# Mutating a Minibinder Against an N-Acetyltransferase

The target was an N-acetyltransferase from Bacilli, possibly a single domain of it.

Target sequence: MQIRTIHPTDYLAVDLLIRAAFTPTAFGYGNEAELVEKIRLSKEYIPELELVAVKNQMIVGHGLLSEVSLVHEKDQTIGLVLAPLAISPDTQKQGIGSQLMHELEARAQQLNYPFISILGHPDYYTKFGYVPAEYYLVKAPFDVPTEAFMIKSLTKDGLKKRPGMIQYPSAFNE

Starting minibinder: MKPEEFVEKYGKGNIKTEEDIVKLQMKFMKEILKESKKEAKEEGKSLDLTGKQFKVMKLLREEYKKEQ

The predicted pose of the binder on its target:
């Protein structure tokens, strides 16, 4: 299995993968493929941070980190948001999600980003070292259960004394 | 329950203020976390919730505008 940067020739397969991964969940499709397309057209898109997992010449996983702002008064810190993380329903329990997460984090760290934020189920992301963002006095721009809005510092001091609110790019509001 | 179904069931006729949107967003996410708890324990599930949150926010705001 290979984890690599996406190529434009992968776009159709990735679109189908995202729809297949999110549609059968208890809460259905959340326009995740459309969000990816909007992010790719935005200034917050970082090509090196859109990854695919390939097994037997098939795309079996996809993950995307894009830039977000952490804002406090007039101060701004640029970090990353994970959306989406998609694994093929046909290849579950093979560590594909873990390998995508590790590679995304490694690349984000190599690119000197201070943190990754996630809105997700805590039972999955805590094993990768994510904690509720409130531990750092970091807030979502919407009211959600505090355990679901999570964050991870990519360096020792990435979130030290950096409270504030995450502001998502306009691609997320379309 | 899909975001569209959630808004039809709980939102239509019930969004008088922006505070109602906030309450319904919280309800939606709480229901997702409760209903997806088993899925969250299974590795390889698609467990980021960002798309669904923004989709339900958009649908609730559209319903709010219709009721103005």

All structures and binding effects described here were computed, and none was measured.

## Design 1

Leucine in place of Phe54, in the binder's third helix, left predicted affinity about the same as at the start. The phenylalanine ring had rested against target Phe142, Tyr168, Phe172 and Asn173, whereas the smaller leucine reached only Phe172. The contacts did not explain why this loss was tolerated. The starting design remained the running best.

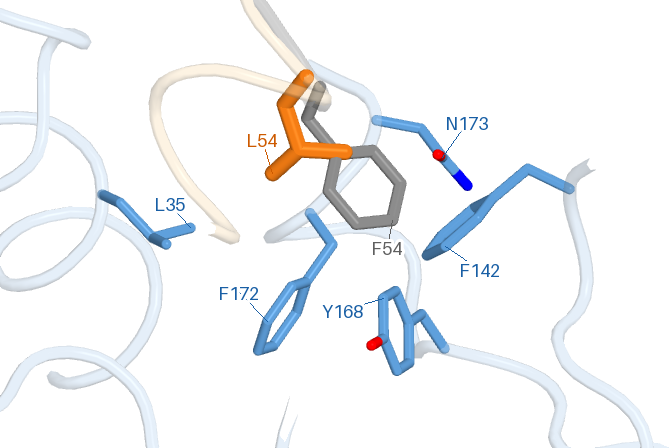
Leucine (orange) in place of binder Phe54 (gray), with target Leu35, Phe142, Tyr168, Phe172 and Asn173 in blue. In every panel, a dashed line is a polar contact in that particular model; only those that persist from model to model count as bonds in the text.

## Design 2

With lysine in place of Glu31, in the binder's second helix, predicted affinity held steady. Glutamate had only grazed target Phe27, and lysine found no lasting partner, so the charge probably mattered little here. The mutation was dropped.

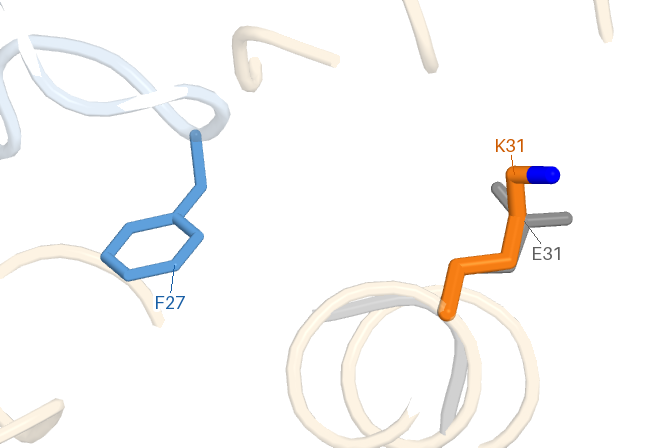
Lysine in place of binder Glu31, with target Phe27.

## Design 3

Isoleucine in place of Ala40 and methionine in place of Gln53, in the binder's second and third helices, together made no clear difference to predicted affinity. Isoleucine met target His121 as alanine had. Methionine retained target Leu119 and Phe142 and added Val144, all plausible neighbors for a nonpolar side chain. Neither mutation was kept.

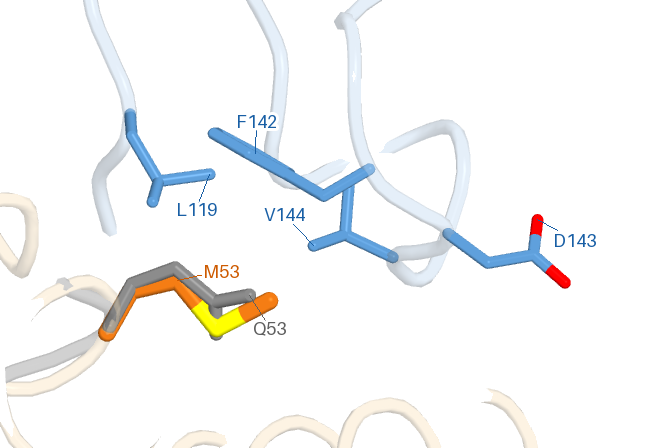
Methionine in place of binder Gln53, with target Leu119, Phe142, Asp143 and Val144.

## Design 4

Phenylalanine in place of Met29, in the binder's second helix, matched the running best in predicted affinity and was set aside. The ring covered the same hydrophobic patch of target Leu119, Val144 and Pro145 and extended to Ala148. Either nonpolar side chain apparently suited this surface.

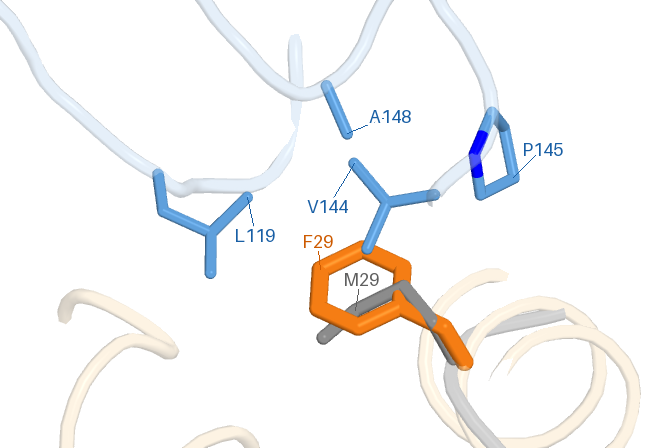
Phenylalanine in place of binder Met29, with target Leu119, Val144, Pro145 and Ala148.

## Design 5

Arginine in place of Lys30, also in the binder's second helix, left predicted affinity essentially unchanged. It preserved the positive charge and lay more fully against target Pro145. Elsewhere, binder Glu43 gained hydrogen bonds to the target backbone, while binder Glu39 lost its bond to target Ala26. Lysine stayed.

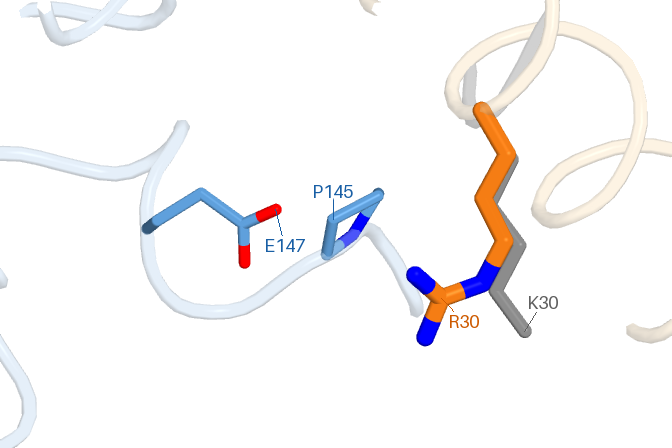
Arginine in place of binder Lys30, with target Pro145 and Glu147.

## Design 6

This design put glutamine in place of Met1, at the binder's amino terminus, and phenylalanine in place of Leu47, in the loop between its second and third helices. Predicted affinity stayed level. Glutamine traded a backbone hydrogen bond with target Ala26 for contact with Phe27. Phenylalanine kept leucine's backbone bond to target His121 and contact with Tyr124, and also leaned on His121. Neither mutation went forward.

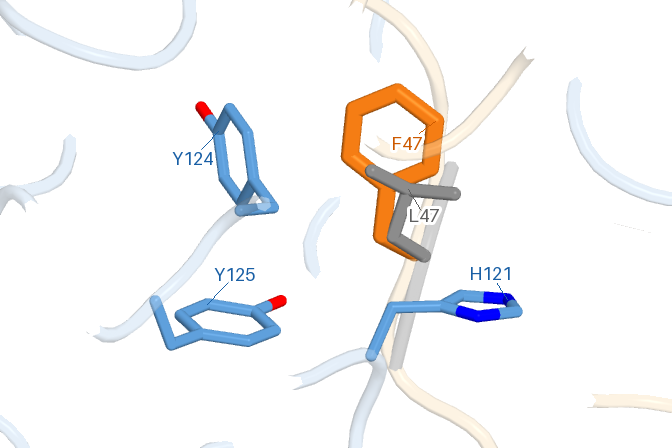
Phenylalanine in place of binder Leu47, with target His121, Tyr124 and Tyr125.

## Design 7

Tyrosine in place of Lys45 and glycine in place of Ser46, both in that binder loop, increased predicted affinity. Lysine had touched only target Gln92. Tyrosine spread across target Ala21, Pro24, Thr25, Ile87, Pro89 and Gln92, and its backbone hydrogen-bonded to that of Ile87. Glycine exchanged serine's contacts with target Ala21 and Phe22 for a backbone hydrogen bond to Ala21.

Aromatic rings stack well against prolines, and glycine's flexibility may have helped the loop settle, but the mutations came together and neither could be credited alone. This design became the running best.

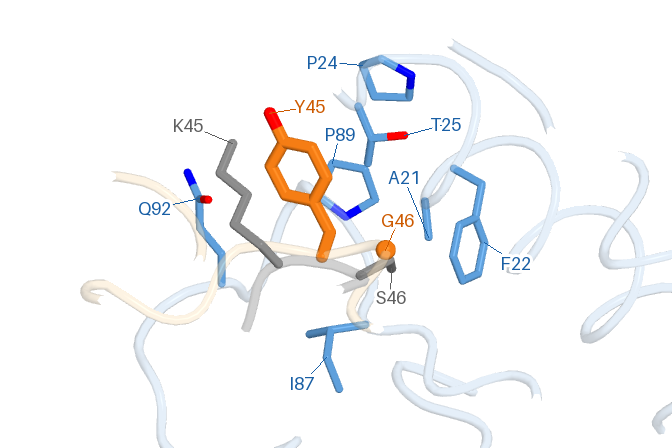
Tyrosine in place of binder Lys45 and glycine in place of Ser46, with target Ala21, Phe22, Pro24, Thr25, Ile87, Pro89 and Gln92.

## Design 8

When lysine in place of Glu31 was combined with alanine in place of Gly44, in the binder loop, predicted affinity decreased. Either residue at position 31 touched target Phe27. Alanine pressed closer to target Gln92, but binder Glu43 lost its hydrogen bond to target Gly95, and binder Tyr45 lost contact with target Ala21.

A disturbed loop was one possible cause. Lys31 had been neutral only in an earlier background, however, so alanine could not be firmly blamed. Both mutations were discarded.

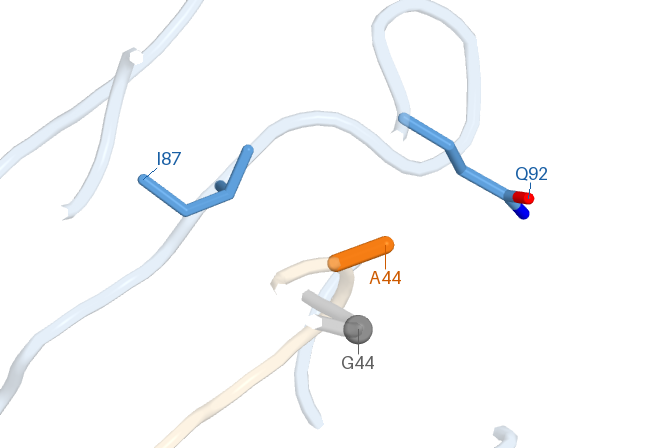
Alanine in place of binder Gly44, with target Ile87 and Gln92.

## Design 9

Tyrosine in place of Leu49, at the end of the binder loop, brought an increase in predicted affinity. It preserved leucine's backbone hydrogen bond to target Leu119 and contacts with Leu119 and Gly120, while also reaching His121. Farther away, binder Gln25 and Met26 gained hydrogen bonds to the backbone of target Asp143.

The longer, aromatic side chain may have suited the histidine ring, although the distant bonds could also have contributed. Tyr49 joined Tyr45 and Gly46 in the running best.

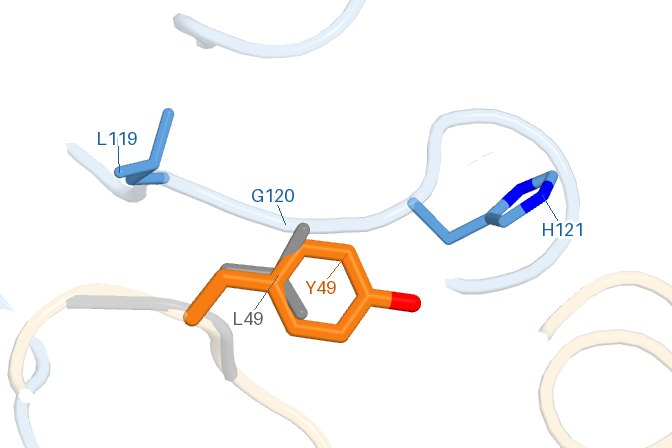
Tyrosine in place of binder Leu49, with target Leu119, Gly120 and His121.

## Design 10

Lysine in place of Gly44, in the binder loop, had no appreciable effect on predicted affinity. Glycine had only brushed target Ile87 and Gln92, and lysine made no stable contact. Binder Glu42 lost its salt bridge to target Lys93, suggesting that neither this bridge nor glycine at position 44 was essential. The running best stood.

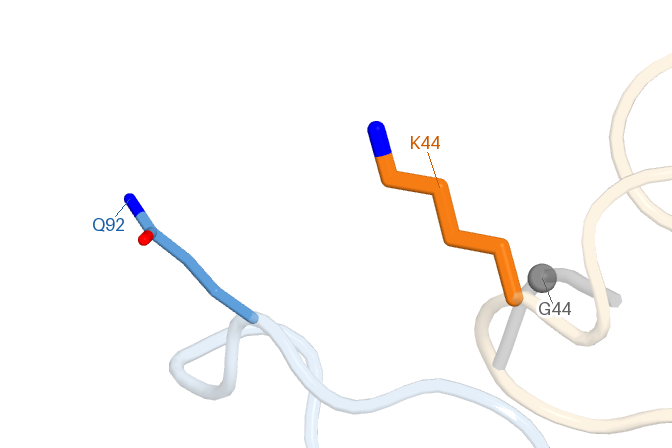
Lysine in place of binder Gly44, with target Gln92.

## Design 11

With tryptophan in place of Tyr45 in the binder loop, predicted affinity was much the same. The larger ring met the same target residues, Ala21, Pro24, Pro89 and Gln92, and the backbone bond to Ile87 survived. The site seemed to accept either aromatic face without needing the tyrosine hydroxyl. Tyrosine was retained.

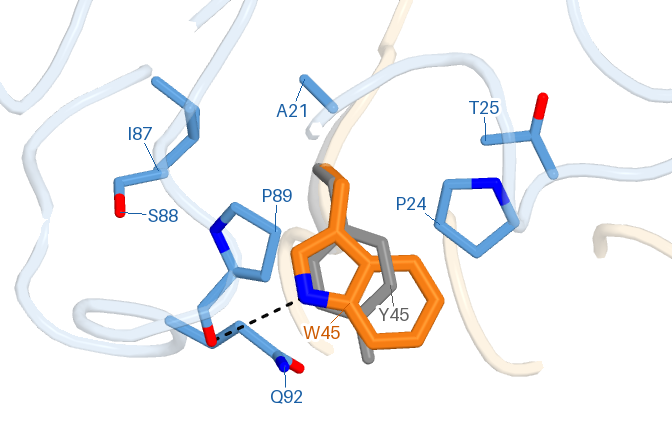
Tryptophan in place of binder Tyr45, with target residues including Ala21, Pro24, Ile87, Pro89 and Gln92.

## Design 12

Leucine in place of Ile32, in the binder's second helix, neither increased nor decreased predicted affinity noticeably. Both isomers offered a similar hydrophobic surface to target Phe27, and leucine's added contact with Ala26 apparently counted for little. It was not adopted.

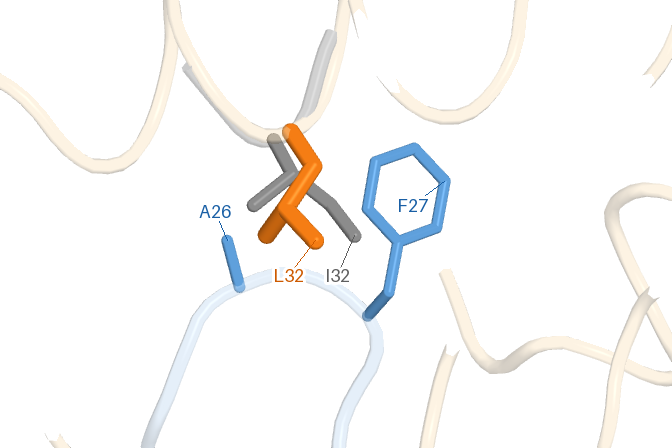
Leucine in place of binder Ile32, with target Ala26 and Phe27.

## Design 13

Methionine in place of Leu47, in the binder loop, gave a predicted affinity comparable to that of the running best. By this stage, leucine lay against target Leu85 and Tyr124, with its backbone hydrogen-bonded to Leu85 and Tyr125. Methionine preserved all of this and also reached target Ile87. The backbone bonds may have mattered more than the exact nonpolar side chain, and leucine stayed.

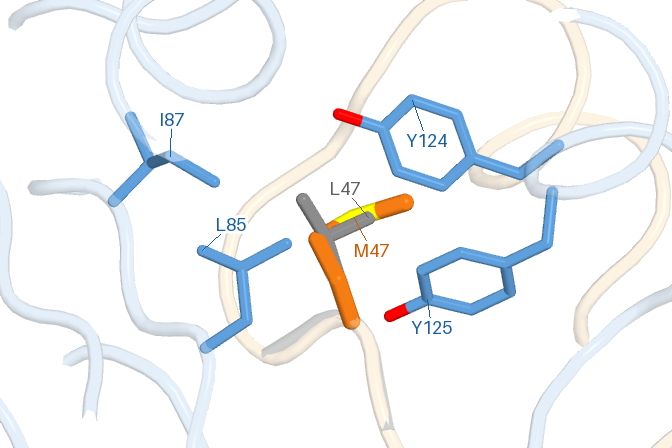
Methionine in place of binder Leu47, with target Leu85, Ile87, Tyr124 and Tyr125.

## Design 14

Tyrosine in place of Val22 and serine in place of Ala40, both in the binder's second helix, decreased predicted affinity. Tyrosine touched target Asp143 as valine had, while serine kept target His121 but lost Asp123. Binder Gln25 also no longer rested against target Asp143, nor binder Gln53 against target Val144.

Tyrosine's bulk or serine's weaker preference for helices might have shifted the helix, but their effects could not be separated. Neither was kept.

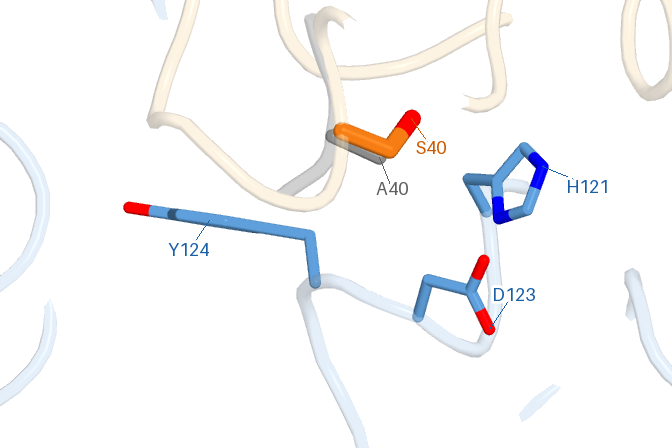
Serine in place of binder Ala40, with target His121, Asp123 and Tyr124.

## Design 15

The binder next received tyrosine in place of Phe28, in its second helix, and proline in place of Glu43, in the loop. Predicted affinity decreased. Either ring at position 28 contacted target Phe27. Glutamate, however, had hydrogen-bonded to the target backbone at Lys93 and from Gly95 through Ser98, and to the side chains of Ser98 and Tyr124. Proline merely rested against Tyr124.

Proline has neither a carboxylate to accept hydrogen bonds nor a backbone NH to donate one. Losing this network was the likeliest cause, although proline was not tested alone. Both mutations were rejected.

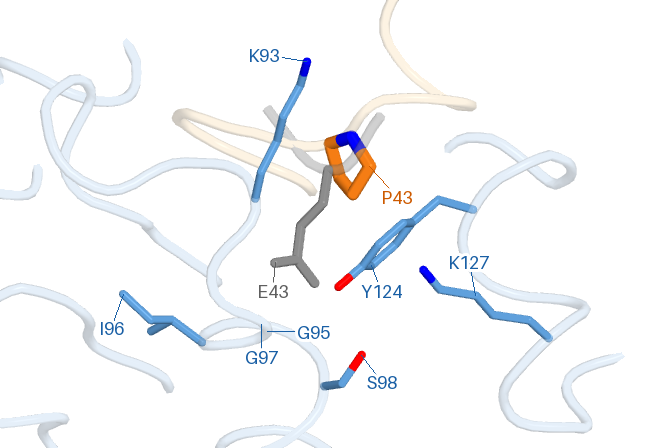
Proline in place of binder Glu43, with target residues including Lys93, Gly95, Ile96, Gly97, Ser98 and Tyr124.

## Design 16

Lysine in place of Gly51, in the binder's third helix, produced no clear change in predicted affinity. Glycine had skimmed target Gly30 and Glu32, whereas lysine lay along Asn31, Glu32 and Leu35 without forming a salt bridge. Contacts lost elsewhere, with target Asp123 and Ala21, may have offset any gain. The mutation was left out.

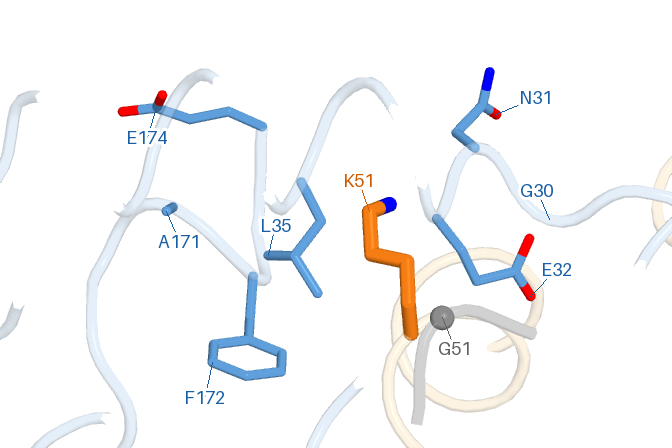
Lysine in place of binder Gly51, with target residues including Gly30, Asn31, Glu32 and Leu35.

## The final design and the target's preferences

Design 9 was the best overall, with higher predicted affinity than the start and a confidently modelled interface. It carried tyrosine in place of Lys45, glycine in place of Ser46 and tyrosine in place of Leu49.

Final minibinder: MKPEEFVEKYGKGNIKTEEDIVKLQMKFMKEILKESKKEAKEEGYGLDYTGKQFKVMKLLREEYKKEQ

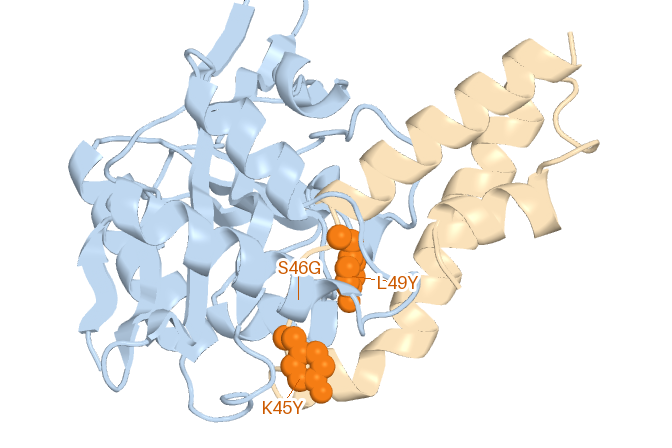
The final complex, with the target in pale blue, the binder in pale orange and the side chains that differ from the start as orange spheres.

The predictions favored changes in the binder loop spanning positions 43 to 49. They supported an aromatic ring at 45 against target Pro24 and Pro89, paired with glycine at 46, and tyrosine at 49 beside target His121. Position 47 accepted leucine, methionine or phenylalanine, while glutamate at 43 appeared to anchor the loop through hydrogen bonds.

The helices supplied largely nonpolar support: binder Met29 against target Leu119, Val144 and Pro145, binder Ile32 against target Phe27, and binder Phe54 against target Phe142, Tyr168 and Phe172. Other hydrophobic side chains were tolerated there, but added contacts alone did not increase predicted affinity.

The predictions disfavored the binder combinations of Lys31 with Ala44, Tyr22 with Ser40, and Tyr28 with Pro43. Overall, they favored a binder that kept its loop hydrogen-bonded to the target backbone and presented aromatic side chains at positions 45 and 49.